Reading an antibody interface on a TetR regulator domain

The starting design is an antibody Fv modelled against the CgmR-like C-terminal domain of a TetR transcriptional regulator from Acidovorax sp. Leaf78. All structures and outcomes here are computed, not measured, and real binding may differ.

Target: MWPIMSMAMLMARQHPQLPPLAAAPARATDAVFEDFLSDFRVHFDESLATEPAGAAQHIRAYVRALCGSVMADGGHQANHARAALQHPEYLAMWSEFIDELFAQDTVEPQVMLVCRYATGGLWYALLLGHAAPASDLQSLGEFLLALTVARE

Starting design: VH: EVQLVESGGGLVQPGGSLRLSCAASGFSSRSFNIHWVRQAPGKGLEWVAYISVLAGVISYADSVKGRFTISADTSKNTAYLQMNSLRAEDTAVYYCARRIGLLDSPSFLRGYRVLAYWGQGTLVTVSS VL: DIQMTQSPSSLSASVGDRVTITCRASQSISGNLAWYQQKPGKAPKLLIYSTSYLQSGVPSRFSGSRSGTDFTLTISSLQPEDFATYYCQQHYSEPLTFGQGTKVEIK

Folding the sequences together gives this model.
Amino acid sequence: MWPIMSMAMLMARQHPQLPPLAAAPARATDAVFEDFLSDFRVHFDESLATEPAGAAQHIRAYVRALCGSVMADGGHQANHARAALQHPEYLAMWSEFIDELFAQDTVEPQVMLVCRYATGGLWYALLLGHAAPASDLQSLGEFLLALTVARE
Amino acid sequence: EVQLVESGGGLVQPGGSLRLSCAASGFSSRSFNIHWVRQAPGKGLEWVAYISVLAGVISYADSVKGRFTISADTSKNTAYLQMNSLRAEDTAVYYCARRIGLLDSPSFLRGYRVLAYWGQGTLVTVSS
Amino acid sequence: DIQMTQSPSSLSASVGDRVTITCRASQSISGNLAWYQQKPGKAPKLLIYSTSYLQSGVPSRFSGSRSGTDFTLTISSLQPEDFATYYCQQHYSEPLTFGQGTKVEIK
């Protein structure tokens, strides 16, 4: 079903390049990483407060925070995240946090898989220096949220 | 609830080997992480080793590098500490511990090295 | 390595007393300090992390504070069950390092 156009070509066309990162010393990115975490925490907590208790509440809050706010801020906080997550220790810590977040919820395995990899794809594109257009973020967010409701 | 149970302690001669096990339950095997911390009789606490399977990270205290090997089998939800070339100063109660849940920490990743869950410990005695 | 210097090494106090234990880090650890309680023959139990955050189930008589690299554990009203040895631990970086402990004895 997918067109012959490669995923990399689609992402490059729809996701403008972020500016190059300066080389960062080890651990010198603590402040940048903490700024990213503070911003993410605000958006995640706001989204979680609006979610009714349920099997997918944490995944839904994450999708809303990621697609509606963190990735959509014109690249400022996204670039802070990209700079911090270039360091293997911070990337590993972030990855463990996301795994624990998804483990809080009990959705169907197929829904879990789609949400995990789709949101992971946004992070992967960010690390490659591609900013997601707002329309793609909105479309992806709405689709993932719909999947969690239909499969509770 | 997180539960950790150590086993494999005992009496061994200097230069000998021993393998400790830490059987874990109550958390996702995808985020398997375990520290080993030891306490010599009548002494304080000393960190020994750490493994995170997801991150692919293994680290050791300088005092045990080259002699101890930490590993995990996530299908059994168990961490291991292989201790070789044992010395009298390795005599201690060995605890396994797991970090605080990152969603439970107000600062998320500042809790990464906070040891919230501990096993009961297993005694290793190295004497001639 | 970040050294943690704990004082006093031991103290005696009566039930109801306010008890303070201090811990000094050899360098900045940006508030990344935990406190543990250990009773004889038992594993350590986490009380406080990140300077002042109480672990779930820990009584509110326990509190933590910081001034620069000096950290304080306070027990506002000592109870008989608080007889134990207390350890601080920096959770800023590896290697994880602990203070040498403070033994609290009840008169």
């Amino acid at each position: 079903m997918w067109p012959i156009m490669s995923m990399a070509m689609l992402m490059a066309r729809q996701h403008p390049q972020l500016p190059p990162l300066a080389a960062a010393p080890a651990r010198a990115t603590d402040a940048v990483f903490e700024d990213f975490l503070s911003d993410f925490r605000v958006h995640f907590d706001e989204s979680l407060a609006t979610e009714p208790a349920g099997a997918a509440q944490h995944i839904r809050a994450y999708v809303r925070a990621l697609c509606g706010s963190v990735m959509a801020d014109g690249g400022h906080q996204a670039n802070h995240a990209r700079a911090a997550l270039q360091h293997p220790e911070y990337l590993a810590m972030w990855s463990e946090f996301i795994d624990e977040l998804f483990a809080q919820d009990t959705v169907e395995p197929q829904v879990m898989l789609v949400c995990r990899y789709a949101t992971g794809g946004l992070w992967y594109a960010l690390l490659l220096g591609h900013a997601a257009p707002a329309s793609d973020l909105q479309s992806l967010g709405e689709f993932l949220l719909a999947l969690t409701v239909a499969r509770e | 609830e997180v539960q950790l149970v150590e086993s494999g302690g005992g009496l061994v001669q200097p230069g000998g080997s021993l393998r400790l096990s830490c059987a874990a339950s109550g958390f996702s095997s995808r985020s398997f992480n375990i520290h080993w911390v030891r306490q010599a009789p009548g002494k304080g606490l000393e960190w020994v080793a750490y493994i995170s399977v997801l991150a692919g990270v293994i680290s050791y205290a300088d005092s045990v590098k080259g002699r101890f090997t930490i590993s995990a089998d996530t299908s059994k939800n168990t961490a291991y500490l292989q201790m070789n070339s044992l010395r009298a100063e390795d005599t201690a109660v060995y605890y396994c511990a797991r970090r605080i849940g990152l969603l439970d920490s107000p600062s998320f990743l500042r809790g990464y090295r906070v040891l919230a869950y501990w096993g009961q410990g297993t005694l290793v005695t190295v004497s001639s | 390595d970040i050294q943690m210097t704990q004082s006093p090494s031991s103290l005696s106090a009566s039930v109801g007393d306010r008890v303070t234990i201090t811990c000094r880090a050899s360098q900045s650890i940006s508030g990344n300090l935990a406190w543990y309680q250990q009773k004889p023959g038992k594993a350590p139990k986490l009380l406080i992390y990140s300077t002042s955050y109480l672990q779930s189930g820990v009584p509110s008589r326990f509190s933590g504070s910081r001034s620069g690299t000096d950290f304080t554990l306070t027990i506002s009203s000592l109870q008989p069950e608080d007889f134990a040895t207390y350890y601080c631990q920096q959770h800023y970086s590896e290697p994880l390092t602990f203070g040498q402990g403070t033994k609290v004895e009840i008169k």

The prefixes H: and L: mark the antibody's heavy and light chains, and unprefixed residues belong to the target. Numbering runs sequentially along each chain.

The design sits against the target's helices, mainly through CDR-H3. There H:Leu102, H:Leu103, H:Phe108 and H:Leu109 cover a hydrophobic surface that includes Phe33, Leu37, Met93 and Phe97, while H:Arg98 and H:Arg99 pair with Glu100, the latter also with Glu96. CDR-H1 and CDR-H2 lie along the stretch from Ala92 to Asp99. This design is the current lead until a mutant outranks it.

1. H:Asn33 in CDR-H1 grazes Glu96, and H:Leu103 rests on Phe97, Leu101 and Gln104. Does H:N33K/H:L103A damage binding? It does, severely, in the prediction, and the starting design stays. No reliable pose emerges, so new contacts cannot be read. Alanine probably leaves a hydrophobic gap, though the lysine may share the blame.

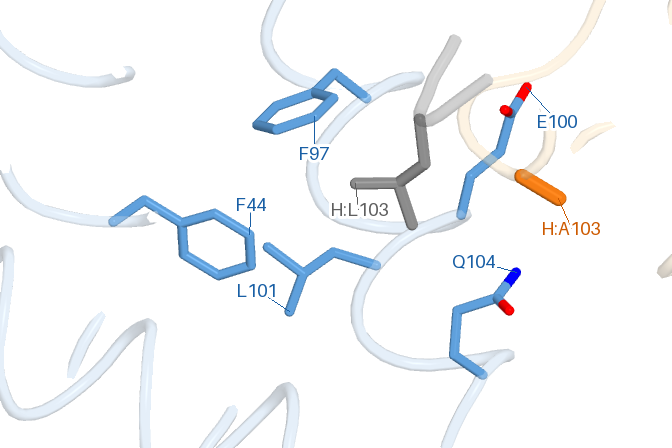
H:L103A is overlaid on the earlier pose near Phe97, Leu101 and Gln104, with the old side chain gray, the new one orange and target residues blue. The close-ups each come from a single predicted structure, whose polar contacts are dashed; a bond that most other predictions lack is treated as absent in the text.

2. H:Ser28 in CDR-H1 brushes Asp99 and Ala103, while H:Phe108 lies against Leu37, Phe40, Arg41 and Phe97. If we introduce H:S28N/H:F108L, what happens? Predicted binding increases, and both replacements enter the current lead. H:Asn28 settles on Ala103. H:Leu108 keeps Leu37 and Phe97 but turns toward Met93 and Trp94, suggesting that an aliphatic side chain fits here better than a rigid ring.

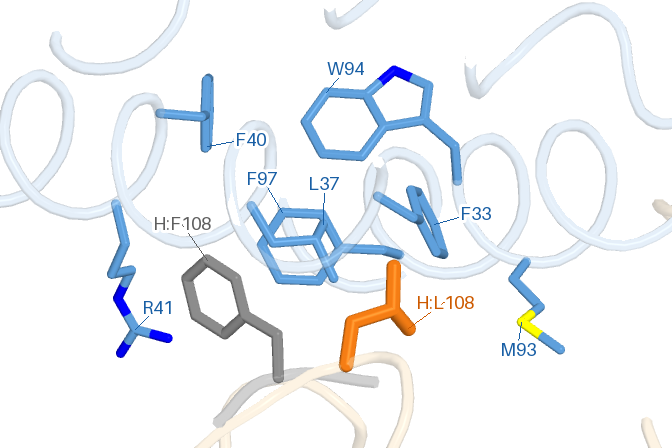
H:F108L is shown among Leu37, Phe40, Arg41, Met93, Trp94 and Phe97.

3. H:Leu103 still touches Phe97, Leu101 and Gln104, and H:Leu109 contacts Asp30, Phe33, Glu34 and Met93. Does H:L103M/H:L109D weaken or strengthen the association? It is predicted to weaken it, so neither is kept. H:Met103 finds hydrophobic partners in Phe44, Phe97 and Leu101. H:Asp109 is the likelier culprit, since it brings a negative charge to Phe33 and Leu37, close to the acidic Glu34. The hydrogen bond from H:Ser107 to Glu34 also disappears.

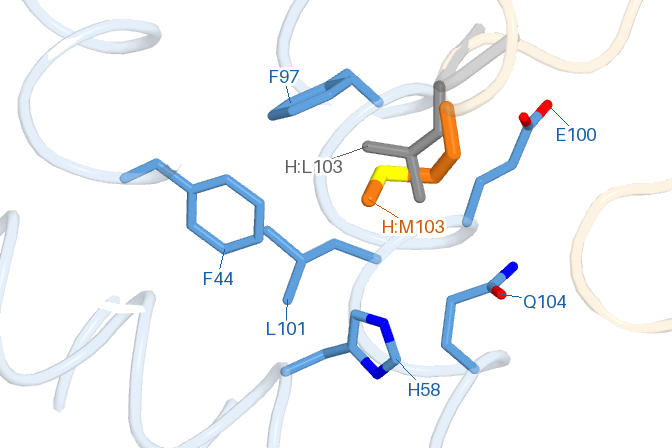
H:L103M appears beside Phe44, Phe97, Leu101 and Gln104.

4. H:Ser31 skims Glu100, H:Leu54 in CDR-H2 leans on Asp99, and H:Leu102 contacts Glu96, Phe97 and Glu100. Will the H:S31V/H:L54I/H:L102M mutant bind worse? Yes, according to the model, and it is dropped. H:Val31 meets Asp99 and Glu100, and H:Ile54 meets Glu96 and Asp99, but nonpolar side chains probably gain little against carboxylates. H:Met102 retains its backbone hydrogen bond to Glu100 while packing only on Phe97, and H:Leu108 loses Met93.

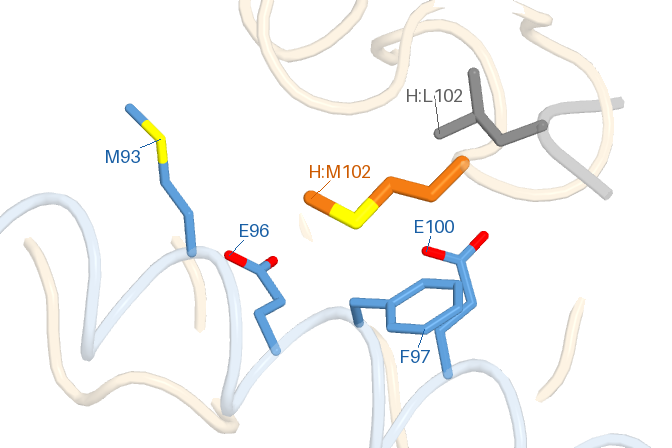
H:L102M is drawn with Met93, Glu96, Phe97 and Glu100.

5. H:Leu108 nestles among Leu37, Met93, Trp94 and Phe97, whereas L:Tyr53 and L:Glu94 have no lasting target contact. What would you predict for H:L108F/L:Y53N/L:E94T? Probably weaker engagement, leaving the current lead in place. The restored phenylalanine reaches only Leu37 and Phe97, and neither new light-chain residue engages the target. With mutant 2, this points to the ring as the poorer fit, although neither comparison isolates it.

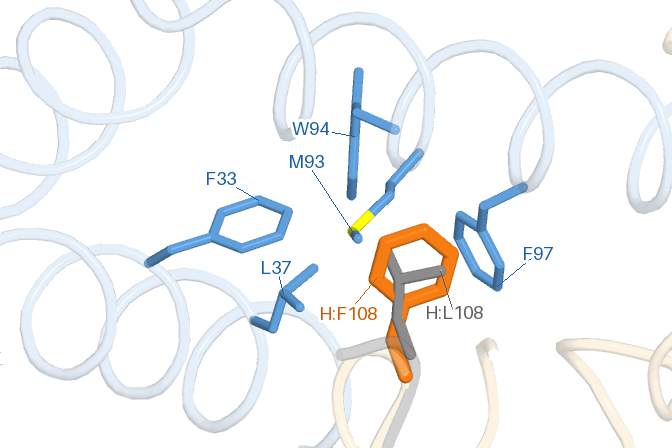
H:L108F is seen with Leu37, Met93, Trp94 and Phe97.

6. H:Gly101 in CDR-H3 makes only passing contact with Glu100, and H:Leu109 spans Asp30, Phe33, Glu34 and Met93. What is the likely effect of H:G101E/H:L109V? A predicted loss in binding, so both are discarded. H:Glu101 sits near Glu100, where like charges should repel. The shorter H:Val109 holds Phe33 and Glu34 but gives up Asp30 and Met93. Either change could contribute.

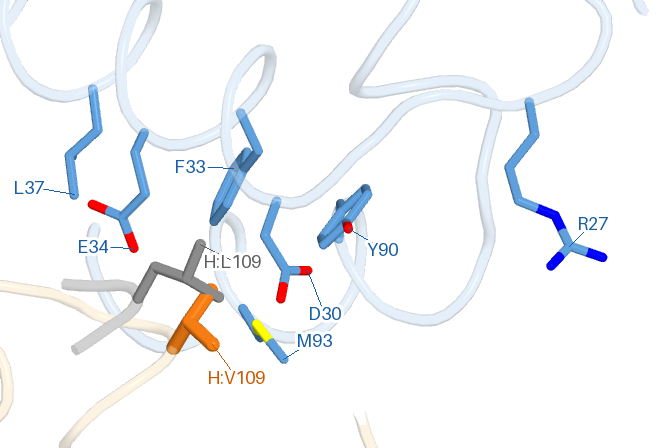
H:L109V is pictured near Asp30, Phe33, Glu34 and Met93.

7. H:Arg99 forms salt bridges with Glu96 and Glu100. H:Tyr112, also in CDR-H3, rests on Met93 and Glu96 and hydrogen-bonds to the latter. Does H:R99Y/H:Y112F harm binding? It does; predicted binding suffers badly, and the current lead stands. The model cannot place this mutant with confidence. Removing both the positive charge and the tyrosine hydroxyl plausibly deprives Glu96 of key polar partners.

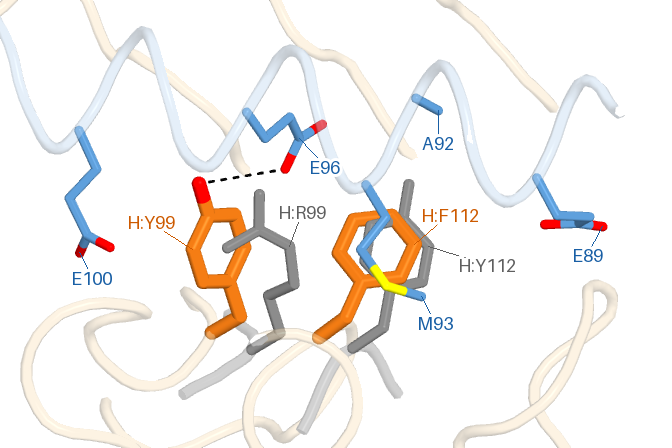
H:R99Y/H:Y112F is shown with Met93, Glu96 and Glu100.

8. H:Leu103 lies on Phe97, Leu101 and Gln104, while H:Arg110 only just reaches Glu34. Suppose we make H:L103D/H:R110E: how does binding respond? It falls steeply in the model, and neither replacement survives. The antibody shifts its pose. H:Asp103 hydrogen-bonds to Gln104 but abandons the hydrophobic contacts and approaches Glu100, and H:Glu110 finds no steady partner. Added negative charge appears ill suited to this acidic surface.

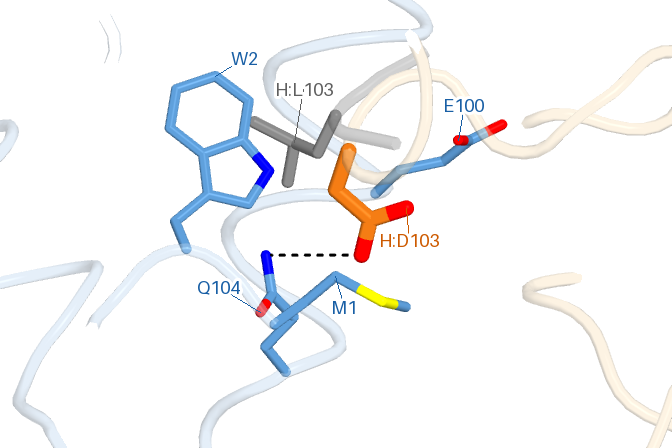
H:L103D is shown near Glu100 and Gln104, with the two designs superimposed.

9. H:Leu108 touches Leu37, Met93, Trp94 and Phe97; H:Leu109 touches Asp30, Phe33, Glu34 and Met93; and L:Glu94 in CDR-L3 has no regular partner. Does H:L108I/H:L109I/L:E94W weaken or strengthen the association? It strengthens it in the prediction, and all three join the current lead. H:Ile108 keeps Leu37, Met93 and Phe97, and H:Ile109 covers Phe33, Glu34 and Leu37. L:Trp94 hydrogen-bonds to Glu89, and CDR-H1 gains hydrogen bonds to Asp99. The benefit may come from these additions, since the isoleucines largely preserve existing packing.

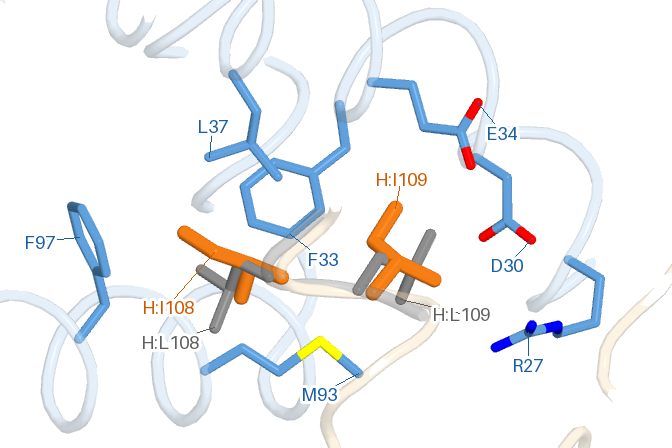
H:L108I/H:L109I is drawn among Phe33, Glu34, Leu37, Met93 and Phe97.

10. H:Ser105 in CDR-H3 has only faint contact with Arg41. Is the H:S105V mutant going to bind worse? No, it is predicted to bind better, and it becomes the current lead. H:Val105 makes a backbone hydrogen bond to Arg41, H:Leu103 regains Leu101, and H:Ser107 again bonds to Glu34, although H:Arg110 loses a salt bridge there. This lone replacement earns the credit. Because its own bond uses the backbone, valine may act indirectly, its branched side chain steadying the loop.

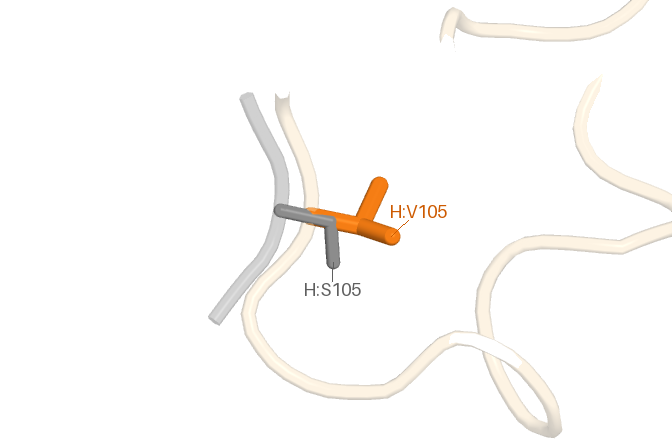
H:S105V is shown with no target residue near enough to be drawn.

11. H:Gly101 hardly meets Glu100, and H:Ile109 now rests on Phe33 and Glu34. What consequence do you expect from H:G101N/H:I109M? Probably stronger engagement, and both are carried forward. H:Asn101 only brushes Glu100 and Gln104, without the charge that glutamate brought. H:Met109 extends across Asp30, Phe33, Glu34 and Met93, so its length and flexibility offer the more visible explanation. Elsewhere, H:Tyr50 gains contact with Glu96 and H:Arg30 with Met112.

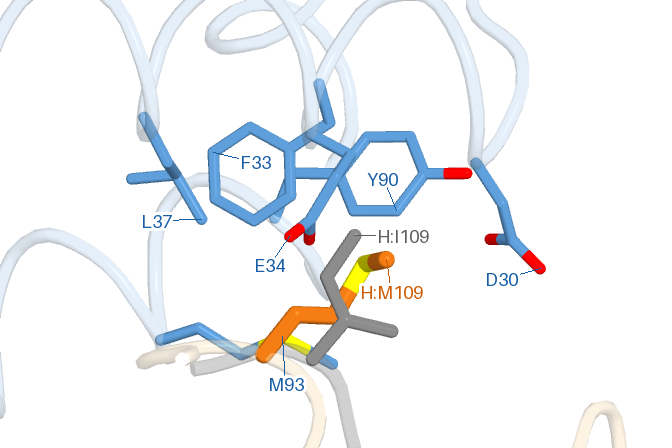
H:I109M appears with Asp30, Phe33, Glu34 and Met93.

12. H:Leu54 lies against Asp99, H:Val105 bonds to Arg41 through its backbone, and H:Pro106 makes no sustained contact. What is H:L54R/H:V105F/H:P106R likely to do? It brings a large predicted loss, and the current lead is unchanged. H:Arg54 forms a salt bridge with Asp99 but nears Arg116, and H:Arg106 approaches Arg41. H:Phe105 packs on Phe40, Arg41, Phe44 and Phe97, yet the pose moves and CDR-H1 loses Ala103 and Met112. Repulsion, bulk and the missing proline may together outweigh the new contacts.

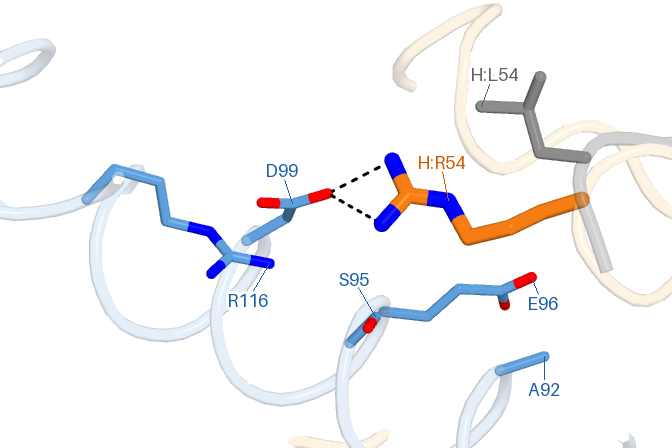
H:L54R is shown near Glu96, Asp99 and Arg116, with the two designs superimposed.

13. H:Arg99 pairs with Glu96 and Glu100, while H:Leu102 rests on Phe97 and Glu100. Does H:R99H/H:L102Y damage binding? It does, heavily, in the model, so neither is adopted. H:Tyr102 keeps the leucine's contacts, including its backbone bond to Glu100, and adds Glu96. H:His99 offers only a hydrogen bond to Glu100. Histidine is shorter and mostly neutral, so the lost salt bridges are the likeliest cause, consistent with mutant 7.

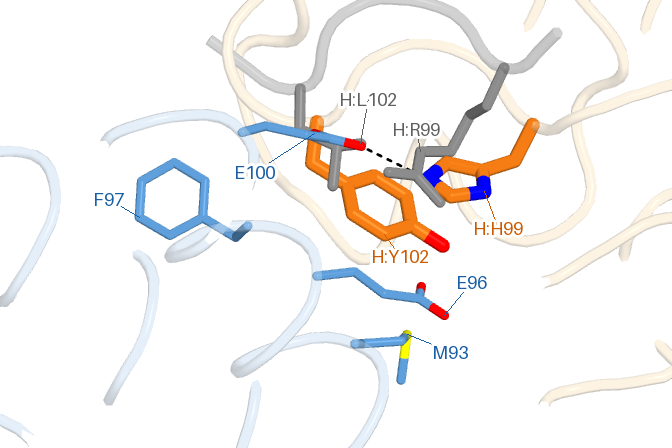
H:R99H/H:L102Y is pictured with Glu96, Phe97 and Glu100.

14. H:Val105 has its backbone bond to Arg41, and H:Met109 stretches over Asp30, Phe33, Glu34 and Met93. If we introduce H:V105W/H:M109N, what happens? Predicted binding decreases sharply, and the current lead remains. H:Trp105 scarcely reaches Arg41, H:Asn109 retains only Phe33, and H:Tyr50 and H:Ser52 lose their packing on Glu96. The tryptophan is probably too bulky for the loop, and the asparagine too short and polar for its patch.

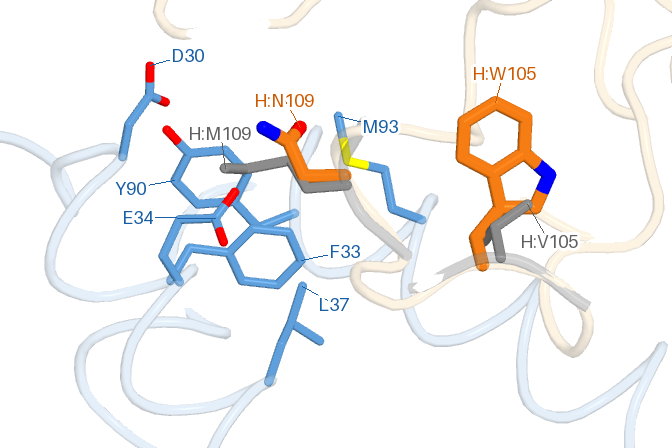
H:V105W/H:M109N is shown with Asp30, Phe33, Glu34 and Met93.

The best design overall is mutant 11, which has a confidently modelled interface and is predicted to bind far better than the start. Relative to that start, it carries H:S28N/H:G101N/H:S105V/H:F108I/H:L109M/L:E94W.

Final design: VH: EVQLVESGGGLVQPGGSLRLSCAASGFNSRSFNIHWVRQAPGKGLEWVAYISVLAGVISYADSVKGRFTISADTSKNTAYLQMNSLRAEDTAVYYCARRINLLDVPSIMRGYRVLAYWGQGTLVTVSS VL: DIQMTQSPSSLSASVGDRVTITCRASQSISGNLAWYQQKPGKAPKLLIYSTSYLQSGVPSRFSGSRSGTDFTLTISSLQPEDFATYYCQQHYSWPLTFGQGTKVEIK

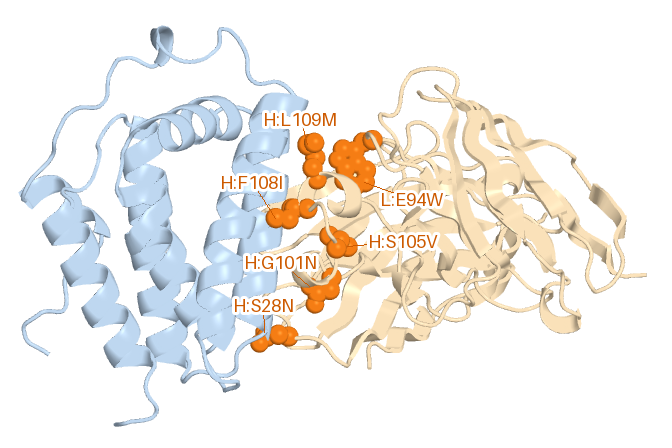
The whole final complex is shown with the target pale blue, the binder pale orange and the side chains that differ from the start as orange spheres.

What does this target want from a binder? The predictions favor a CDR-H3 that serves both its acidic and its hydrophobic residues, though most evidence comes from combined replacements. Glu96 and Glu100 call for positive charge and hydrogen-bond donors, supplied by H:Arg98, H:Arg99, H:Tyr112, H:Tyr50 and H:Ser52, while H:Arg113 pairs with Glu89. The surface around Phe97 and Leu37 suits H:Leu102, H:Leu103 and isoleucine or leucine at H:108. The patch at Phe33 and Met93 prefers a sizeable nonpolar side chain at H:109, with methionine in the best design, and H:105 does well with compact valine.

The same predictions argue against replacing H:Arg99, placing acids near Glu34 or Glu100, or placing arginines near Arg41 or Arg116. They also disfavor small or polar residues at H:103 and H:109, and aromatic rings at H:105 and H:108.